Shaping a minibinder to the helical surface of uteroglobin

A phenylalanine near the amino terminus of uteroglobin stands out in a site lined largely by leucines and other aliphatic side chains. This protein, from the golden hamster Mesocricetus auratus, is the target of a 91-residue minibinder. All structures and effects on binding described here are a prediction model's presumably reasonable guesses, and none has been measured.

Target sequence: DTCPGFFQVLEFLFMGSESSYEAALKFYNPGSDLQDSGTQLKKLVDTLPQKTRMNIMKLSEIILTSPLCNQDLSV

Starting binder: LENEIFEKLKSYEDDPKKAIKYAKELKKQFKNKKIKALLSFLIEAFERMDRIANGEEEAKKLGIEFTKEEVKVLIVIAAKHFVIQLQLINQ

Modelled complex:
């Protein structure tokens, strides 16, 4: 079982390229200030070692497949 | 409001238990189900990261490592991510 699509942005944030994350944000038609905030966040994430980014994605996957996701994430 | 949330979460970067407590309080304040779901995710993530960084045996069996310094950076990242998502929902 998977959570709502806003968790797809999480994959782009931690594992994707800067351009792919920016494109994922543009899908929601953000204002320029919000797009800039997203780019700044992506640059911060990209300072992390790849192992750290993989570890947070493993943890995220565990949480997203748990019963918590199915109960609290219905929209 | 969003800057206040970010600064408050960031202020707890050295104390994941306080960040968790604050996130639980935030969850009570929002009615939007997507926002509440994101907070539930962050609460669980912070709880697990805290246990892993403190060397809990169960966390090691998952094959996941976090140092306390990494948890500190990840709390700030999570705070910024949350605020961006909140702004997307509210626009």
């Amino acid at each position: 079982d998977t959570c709502p699509g806003f968790f797809q942005v999480l994959e782009f944030l931690f594992m994707g390229s800067e351009s792919s994350y920016e494109a994922a944000l543009k899908f929601y038609n953000p204002g320029s200030d919000l797009q800039d905030s997203g780019t700044q966040l992506k640059k911060l994430v990209d300072t992390l070692p790849q192992k750290t980014r993989m570890n947070i994605m493993k943890l995220s996957e565990i949480i997203l497949t748990s019963p918590l996701c199915n109960q609290d994430l219905s929209v | 409001l969003e800057n206040e949330i970010f600064e408050k979460l960031k202020s707890y970067e050295d104390d994941p238990k306080k960040a968790i407590k604050y996130a639980k309080e935030l969850k009570k304040q929002f009615k939007n189900k997507k926002i509440k779901a994101l907070l539930s995710f962050l609460i669980e993530a912070f709880e697990r990261m805290d246990r892993i960084a403190n060397g809990e045996e169960e966390a090691k069996k998952l094959g996941i490592e976090f140092t306390k310094e990494e948890v500190k950076v990840l709390i700030v990242i999570a705070a910024k991510h949350f605020v961006i998502q909140l702004q997307l929902i509210n626009q």

Initially, the binder's third helix sets Phe41 against target Leu10, Ser60, Ile63 and Leu64, while its fifth lays Ile77, Ile84 and Leu88 along a surface that includes target Phe14, Leu34 and Leu41. Each variant is made from, and compared with, the best design so far, called the baseline. Residues belong to the binder unless marked as the target's.

The first variant combines Lys27Asn, Lys33Tyr, Gln87Ile and Gln91Val, and is expected to hurt binding. Asn27 gives up the salt bridge to target Asp72, and Val91 cannot reproduce the glutamine's hydrogen bond to the backbone of target Tyr28. Ile87 merely preserves contact with target Leu34. The polar losses may contribute, but none is isolated.

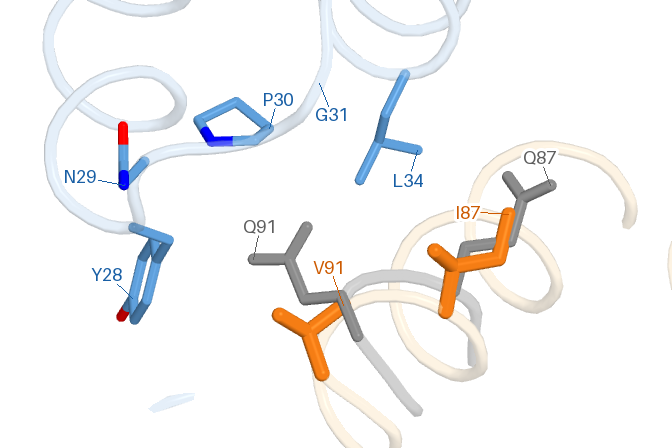
Gln91Val and Gln87Ile near target Tyr28, Pro30 and Leu34, with old side chains in gray, new ones in orange and target residues in blue. The close-ups each come from a single predicted structure, whose polar contacts are dashed; the description keeps to bonds found in a majority of the models.

Lys27Arg, Ala37Asp, Gly63Gln and Lys80Trp together are also expected to hurt. Where Lys80 rested on target Leu41, tryptophan reaches further and hydrogen bonds to target Tyr21. However, the binder sits differently, and positions 27 and 37 let go of target Asp72 and Leu73. A large side chain can thus gain local contacts without the whole design improving.

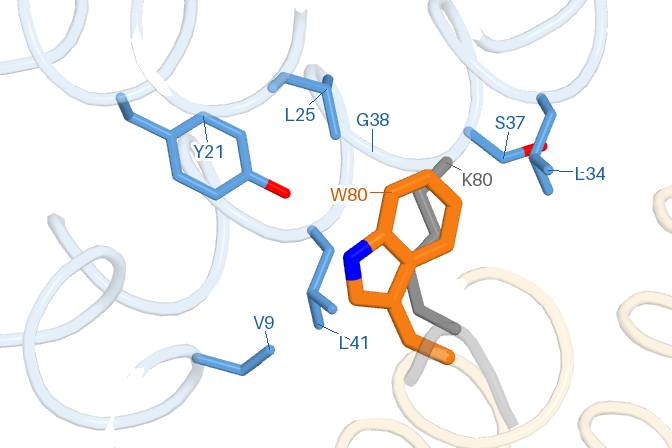
Lys80Trp among target Tyr21, Leu25, Leu34 and Leu41, with the old binder superimposed on the new pose.

With Lys34Ser, Ser40Thr, Glu44Lys and Lys80Gln, binding is expected to suffer. Thr40 meets target Leu73 but lacks the serine's hydrogen bond to target Asp72, and Lys44 keeps target Ile63 while losing target Leu68. Phe41 also parts from target Leu64, suggesting a less well seated third helix.

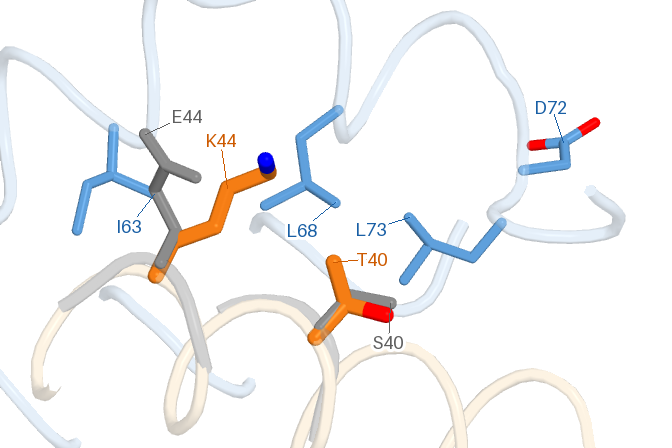
Ser40Thr and Glu44Lys beside target Ile63, Leu68, Asp72 and Leu73.

Pairing Phe41Trp with Phe66Ile is expected to hurt. Trp41 picks up target Phe6 but leaves target Ser60 and Leu64, while Ile66 retains target Ile56 and loses target Asn55. Both positions remain hydrophobic, so shape is a plausible cause.

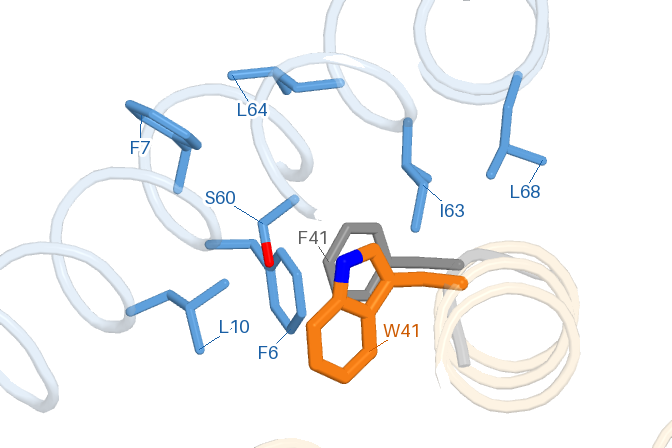
Phe41Trp with target Phe6, Leu10, Ser60, Ile63 and Leu64.

Glu44Met, Val73Asn, His81Tyr and Ile84Met are collectively expected to hurt. Tyr81 packs against target Val9, Leu10, Leu13 and Leu41, a patch the histidine only grazed. Against that gain, Met84 loses target Leu34, polar Asn73 withdraws from target Leu48, and Ile77 separates from target Phe14. These losses may outweigh whatever the larger ring offers.

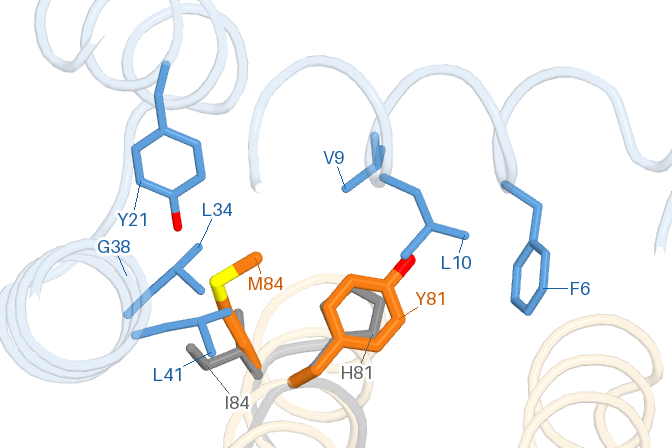
Ile84Met and His81Tyr facing target Val9, Leu10, Leu34 and Leu41.

The variant carrying Asp14Gly and Val73Pro is expected to hurt binding. Position 14 has no lasting contact with the target in either form, and Pro73 settles onto target Leu48, which valine only brushed. Elsewhere, the polar links to target Asp72 disappear. Glycine and proline both alter backbone preferences, but the contacts offer no clear explanation.

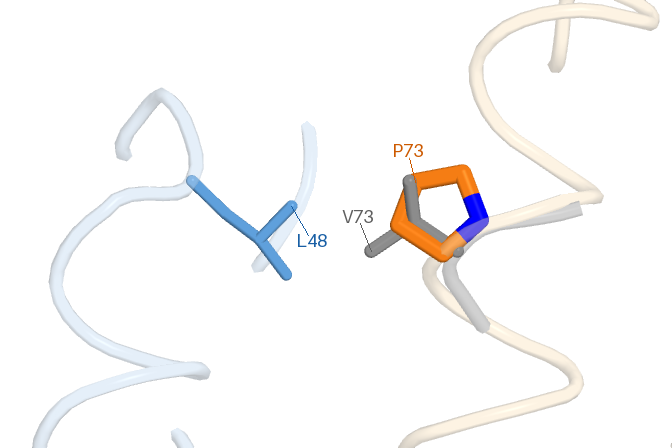
Val73Pro next to target Leu48.

Ser40Ile, Ile64Trp and Lys80Ala, introduced together, are expected to hurt. Trp64 adds target Ile62 to the isoleucine's partners, and Ala80 still touches target Leu41. Ile40, however, has no hydroxyl to offer target Asp72, and its neighbours Leu38 and Phe41 lose target Phe6 and Leu64, respectively. The added bulk may disturb existing packing.

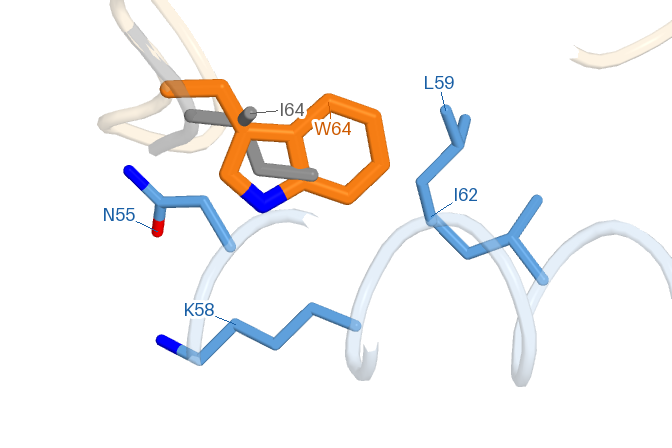
Ile64Trp against target Asn55, Lys58, Leu59 and Ile62.

Asp14Gly with Glu57Ser is expected to make little difference, and the starting design remains the baseline. Neither position engages the target, before or after. The Lys27 salt bridge and Ser40 hydrogen bond to target Asp72 vanish here too, so their loss alone is unlikely to explain the earlier setbacks.

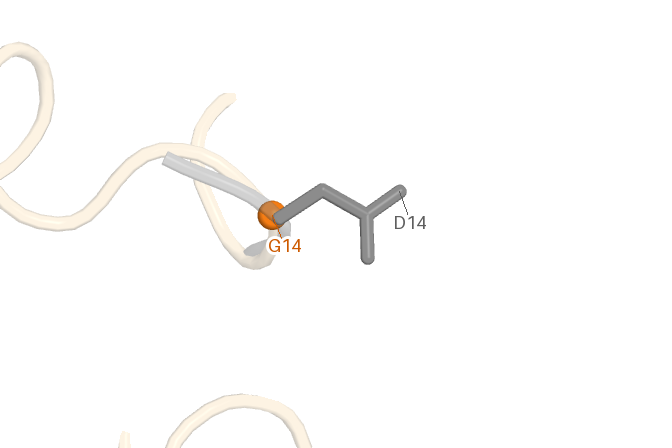
Asp14Gly, with no target residue near enough to be drawn.

Lys33Pro, Ala45Leu and Ala78Met together are expected to help, and all enter the baseline. Ala45 scarcely reached the target, whereas leucine lies against target Ile56, Leu59 and Ile63. Met78 reaches target Leu10 and Phe14 from a previously idle position, and Met49 and Leu74 gain hydrophobic contacts as well. Pro33 makes no stable contact. Filling space beside nonpolar target residues is the likeliest explanation, although the credit cannot be divided.

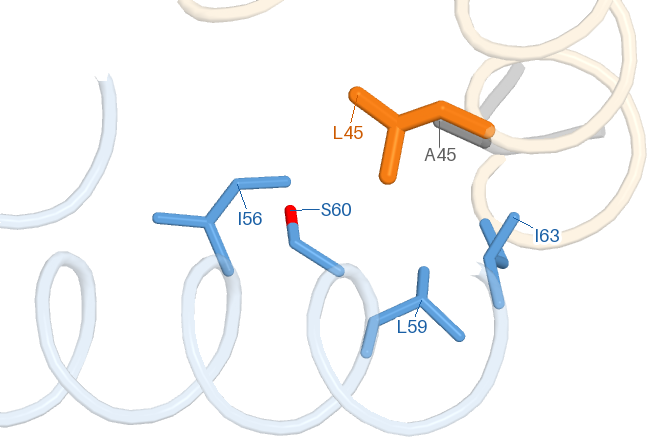
Ala45Leu alongside target Ile56, Leu59, Ser60 and Ile63.

On this baseline, Ile64Tyr plus Gln91Leu is expected to hurt. Tyr64 loses target Leu59, and adjacent Glu65 loses its backbone hydrogen bond to target Asn55. Leu91 trades the hydrogen bond to target Tyr28 for packing against target Tyr28 and Pro30. Nonpolar contact may be a poor replacement for these directional interactions.

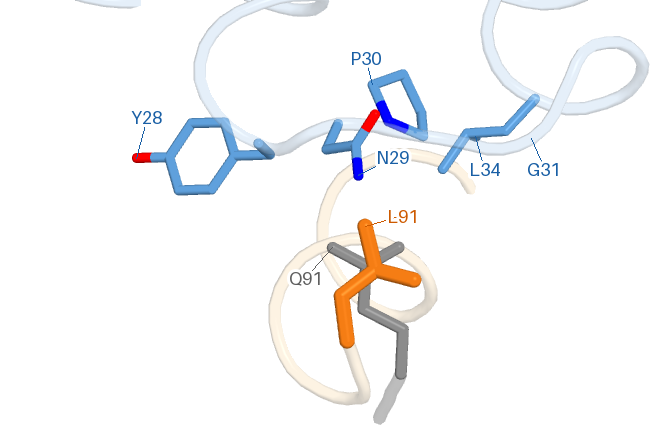
Gln91Leu near target Tyr28, Asn29 and Pro30.

The combination of Lys36Arg, Thr67Ser, Val73Pro and His81Phe is expected to be roughly neutral and is not retained. Positions 36 and 67 stay clear of the target, and Pro73 again meets target Leu48. His81 by now contacts target Leu10 and Leu13, and phenylalanine extends this to target Phe6, Val9 and Leu41. Packing lost at Phe66, Leu74 and Met78 may offset the gains.

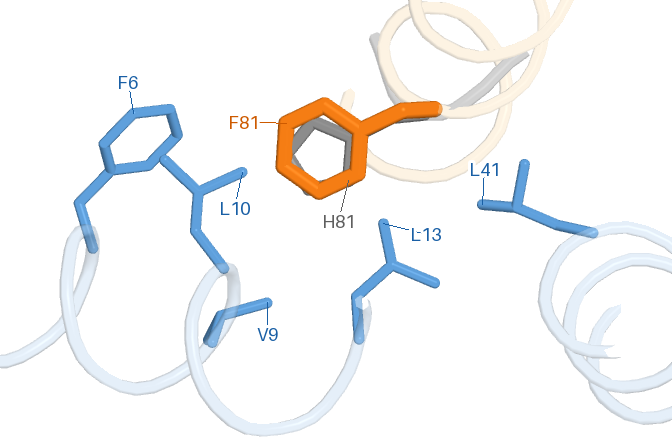
His81Phe among target Phe6, Val9, Leu10, Leu13 and Leu41.

Glu65Val with His81Phe is expected to help slightly, and both are carried forward. Val65 preserves the hydrogen bond to target Asn55, which uses the binder's backbone and needs no particular side chain. Phe81 adds target Phe6 and Val9 to the histidine's partners. A nonpolar ring plausibly suits this oily patch better than imidazole does.

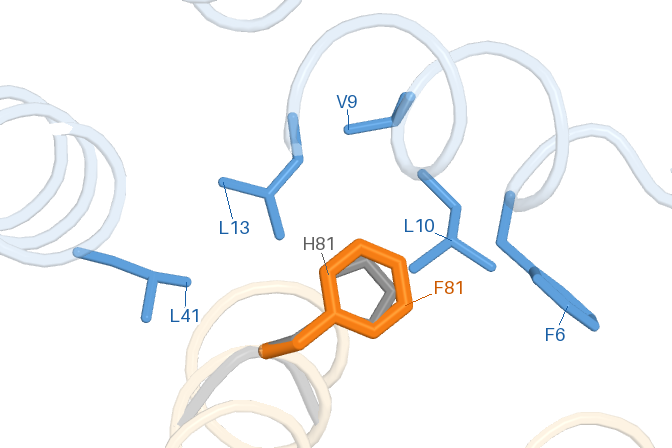
His81Phe and the surrounding target residues Phe6, Val9, Leu10, Leu13 and Leu41.

Arg48Leu and the reversion Val65Glu are expected to leave binding about the same, so the baseline stands. Leu48 of the binder covers target Leu59 and Ile63 just as arginine did, presumably through its aliphatic stem. The backbone bond at position 65 persists. This apparent indifference points tentatively to Phe81 as the source of the preceding small gain.

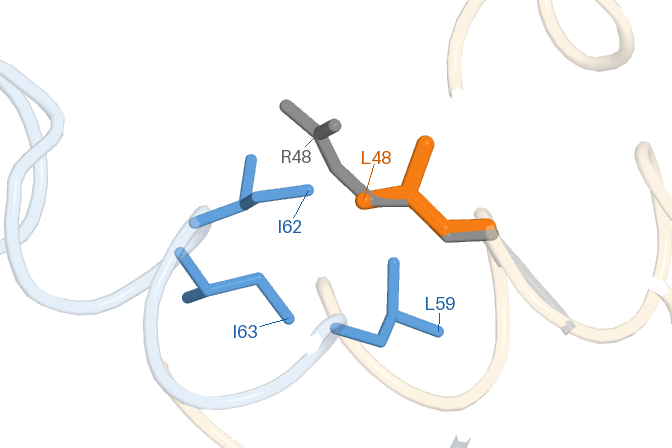
Arg48Leu beside target Leu59, Ile62 and Ile63.

Glu13Ser, Glu25Lys, Glu57Ser and Val73Pro are jointly expected to help and are kept. Positions 13, 25 and 57 lie off the interface throughout. Pro73 closes onto target Leu48, while Leu74 shifts from target Phe14 to target Thr52. Because the same proline contact appears in unfavorable and neutral variants, it cannot explain the gain alone. Removing negative charge may matter, but the contacts leave this unresolved.

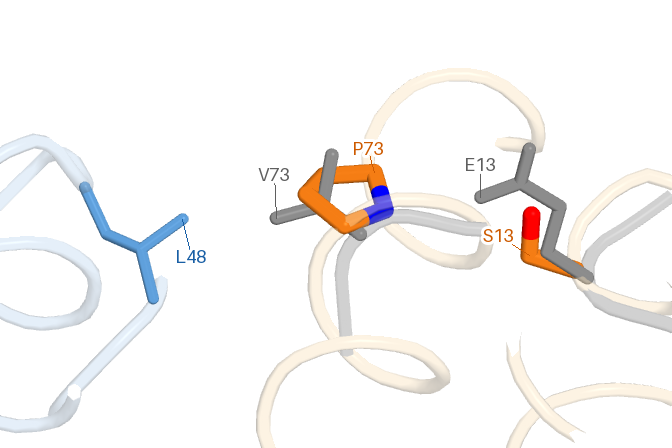
Val73Pro and Glu13Ser, shown with target Leu48.

This variant is the best overall and is predicted to bind far better than the starting design. It carries Glu13Ser, Glu25Lys, Lys33Pro, Ala45Leu, Glu57Ser, Glu65Val, Val73Pro, Ala78Met and His81Phe.

Final binder: LENEIFEKLKSYSDDPKKAIKYAKKLKKQFKNPKIKALLSFLIELFERMDRIANGESEAKKLGIVFTKEEVKPLIVIMAKFFVIQLQLINQ

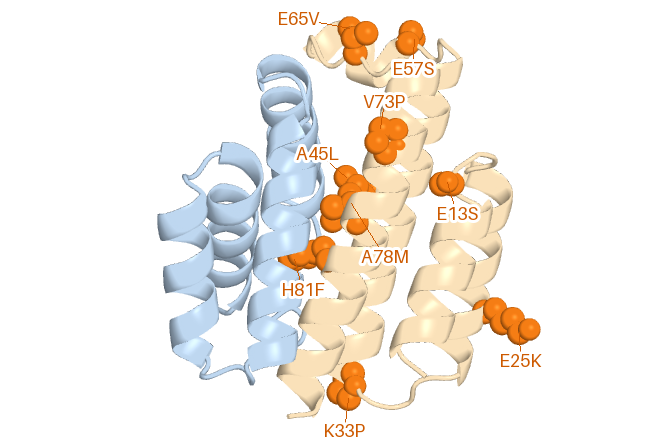
The final complex, with the target in pale blue, the binder in pale orange and side chains that differ from the start as orange spheres.

The predictions favor a binder whose third and fifth helices present closely fitted hydrophobic faces. On the third, this means phenylalanine at 41 and leucine at 45 against the target surface around Leu59 and Ile63, with either arginine or leucine at 48. On the fifth, it means Ile77 and Met78 at target Phe14, phenylalanine at 81 against target Phe6, Val9, Leu10 and Leu13, and aliphatic Ile84 and Leu88 at target Leu34. The favored designs also keep Ile64 and Phe66 in the loop before the fifth helix, along with hydrogen bonds from the backbone at 65, Glu70 and Gln91 to target Asn55, Thr52 and Tyr28, respectively.

The salt bridge to target Asp72 appears dispensable, and the value of proline at 73 depends on its company. The predictions disfavor variants with tryptophan at 41 or 80, large aromatics at 64, or aliphatic replacements for Gln91, although each was tried only in combination. Added bulk appears most useful where it fills unused space and leaves the established packing in place.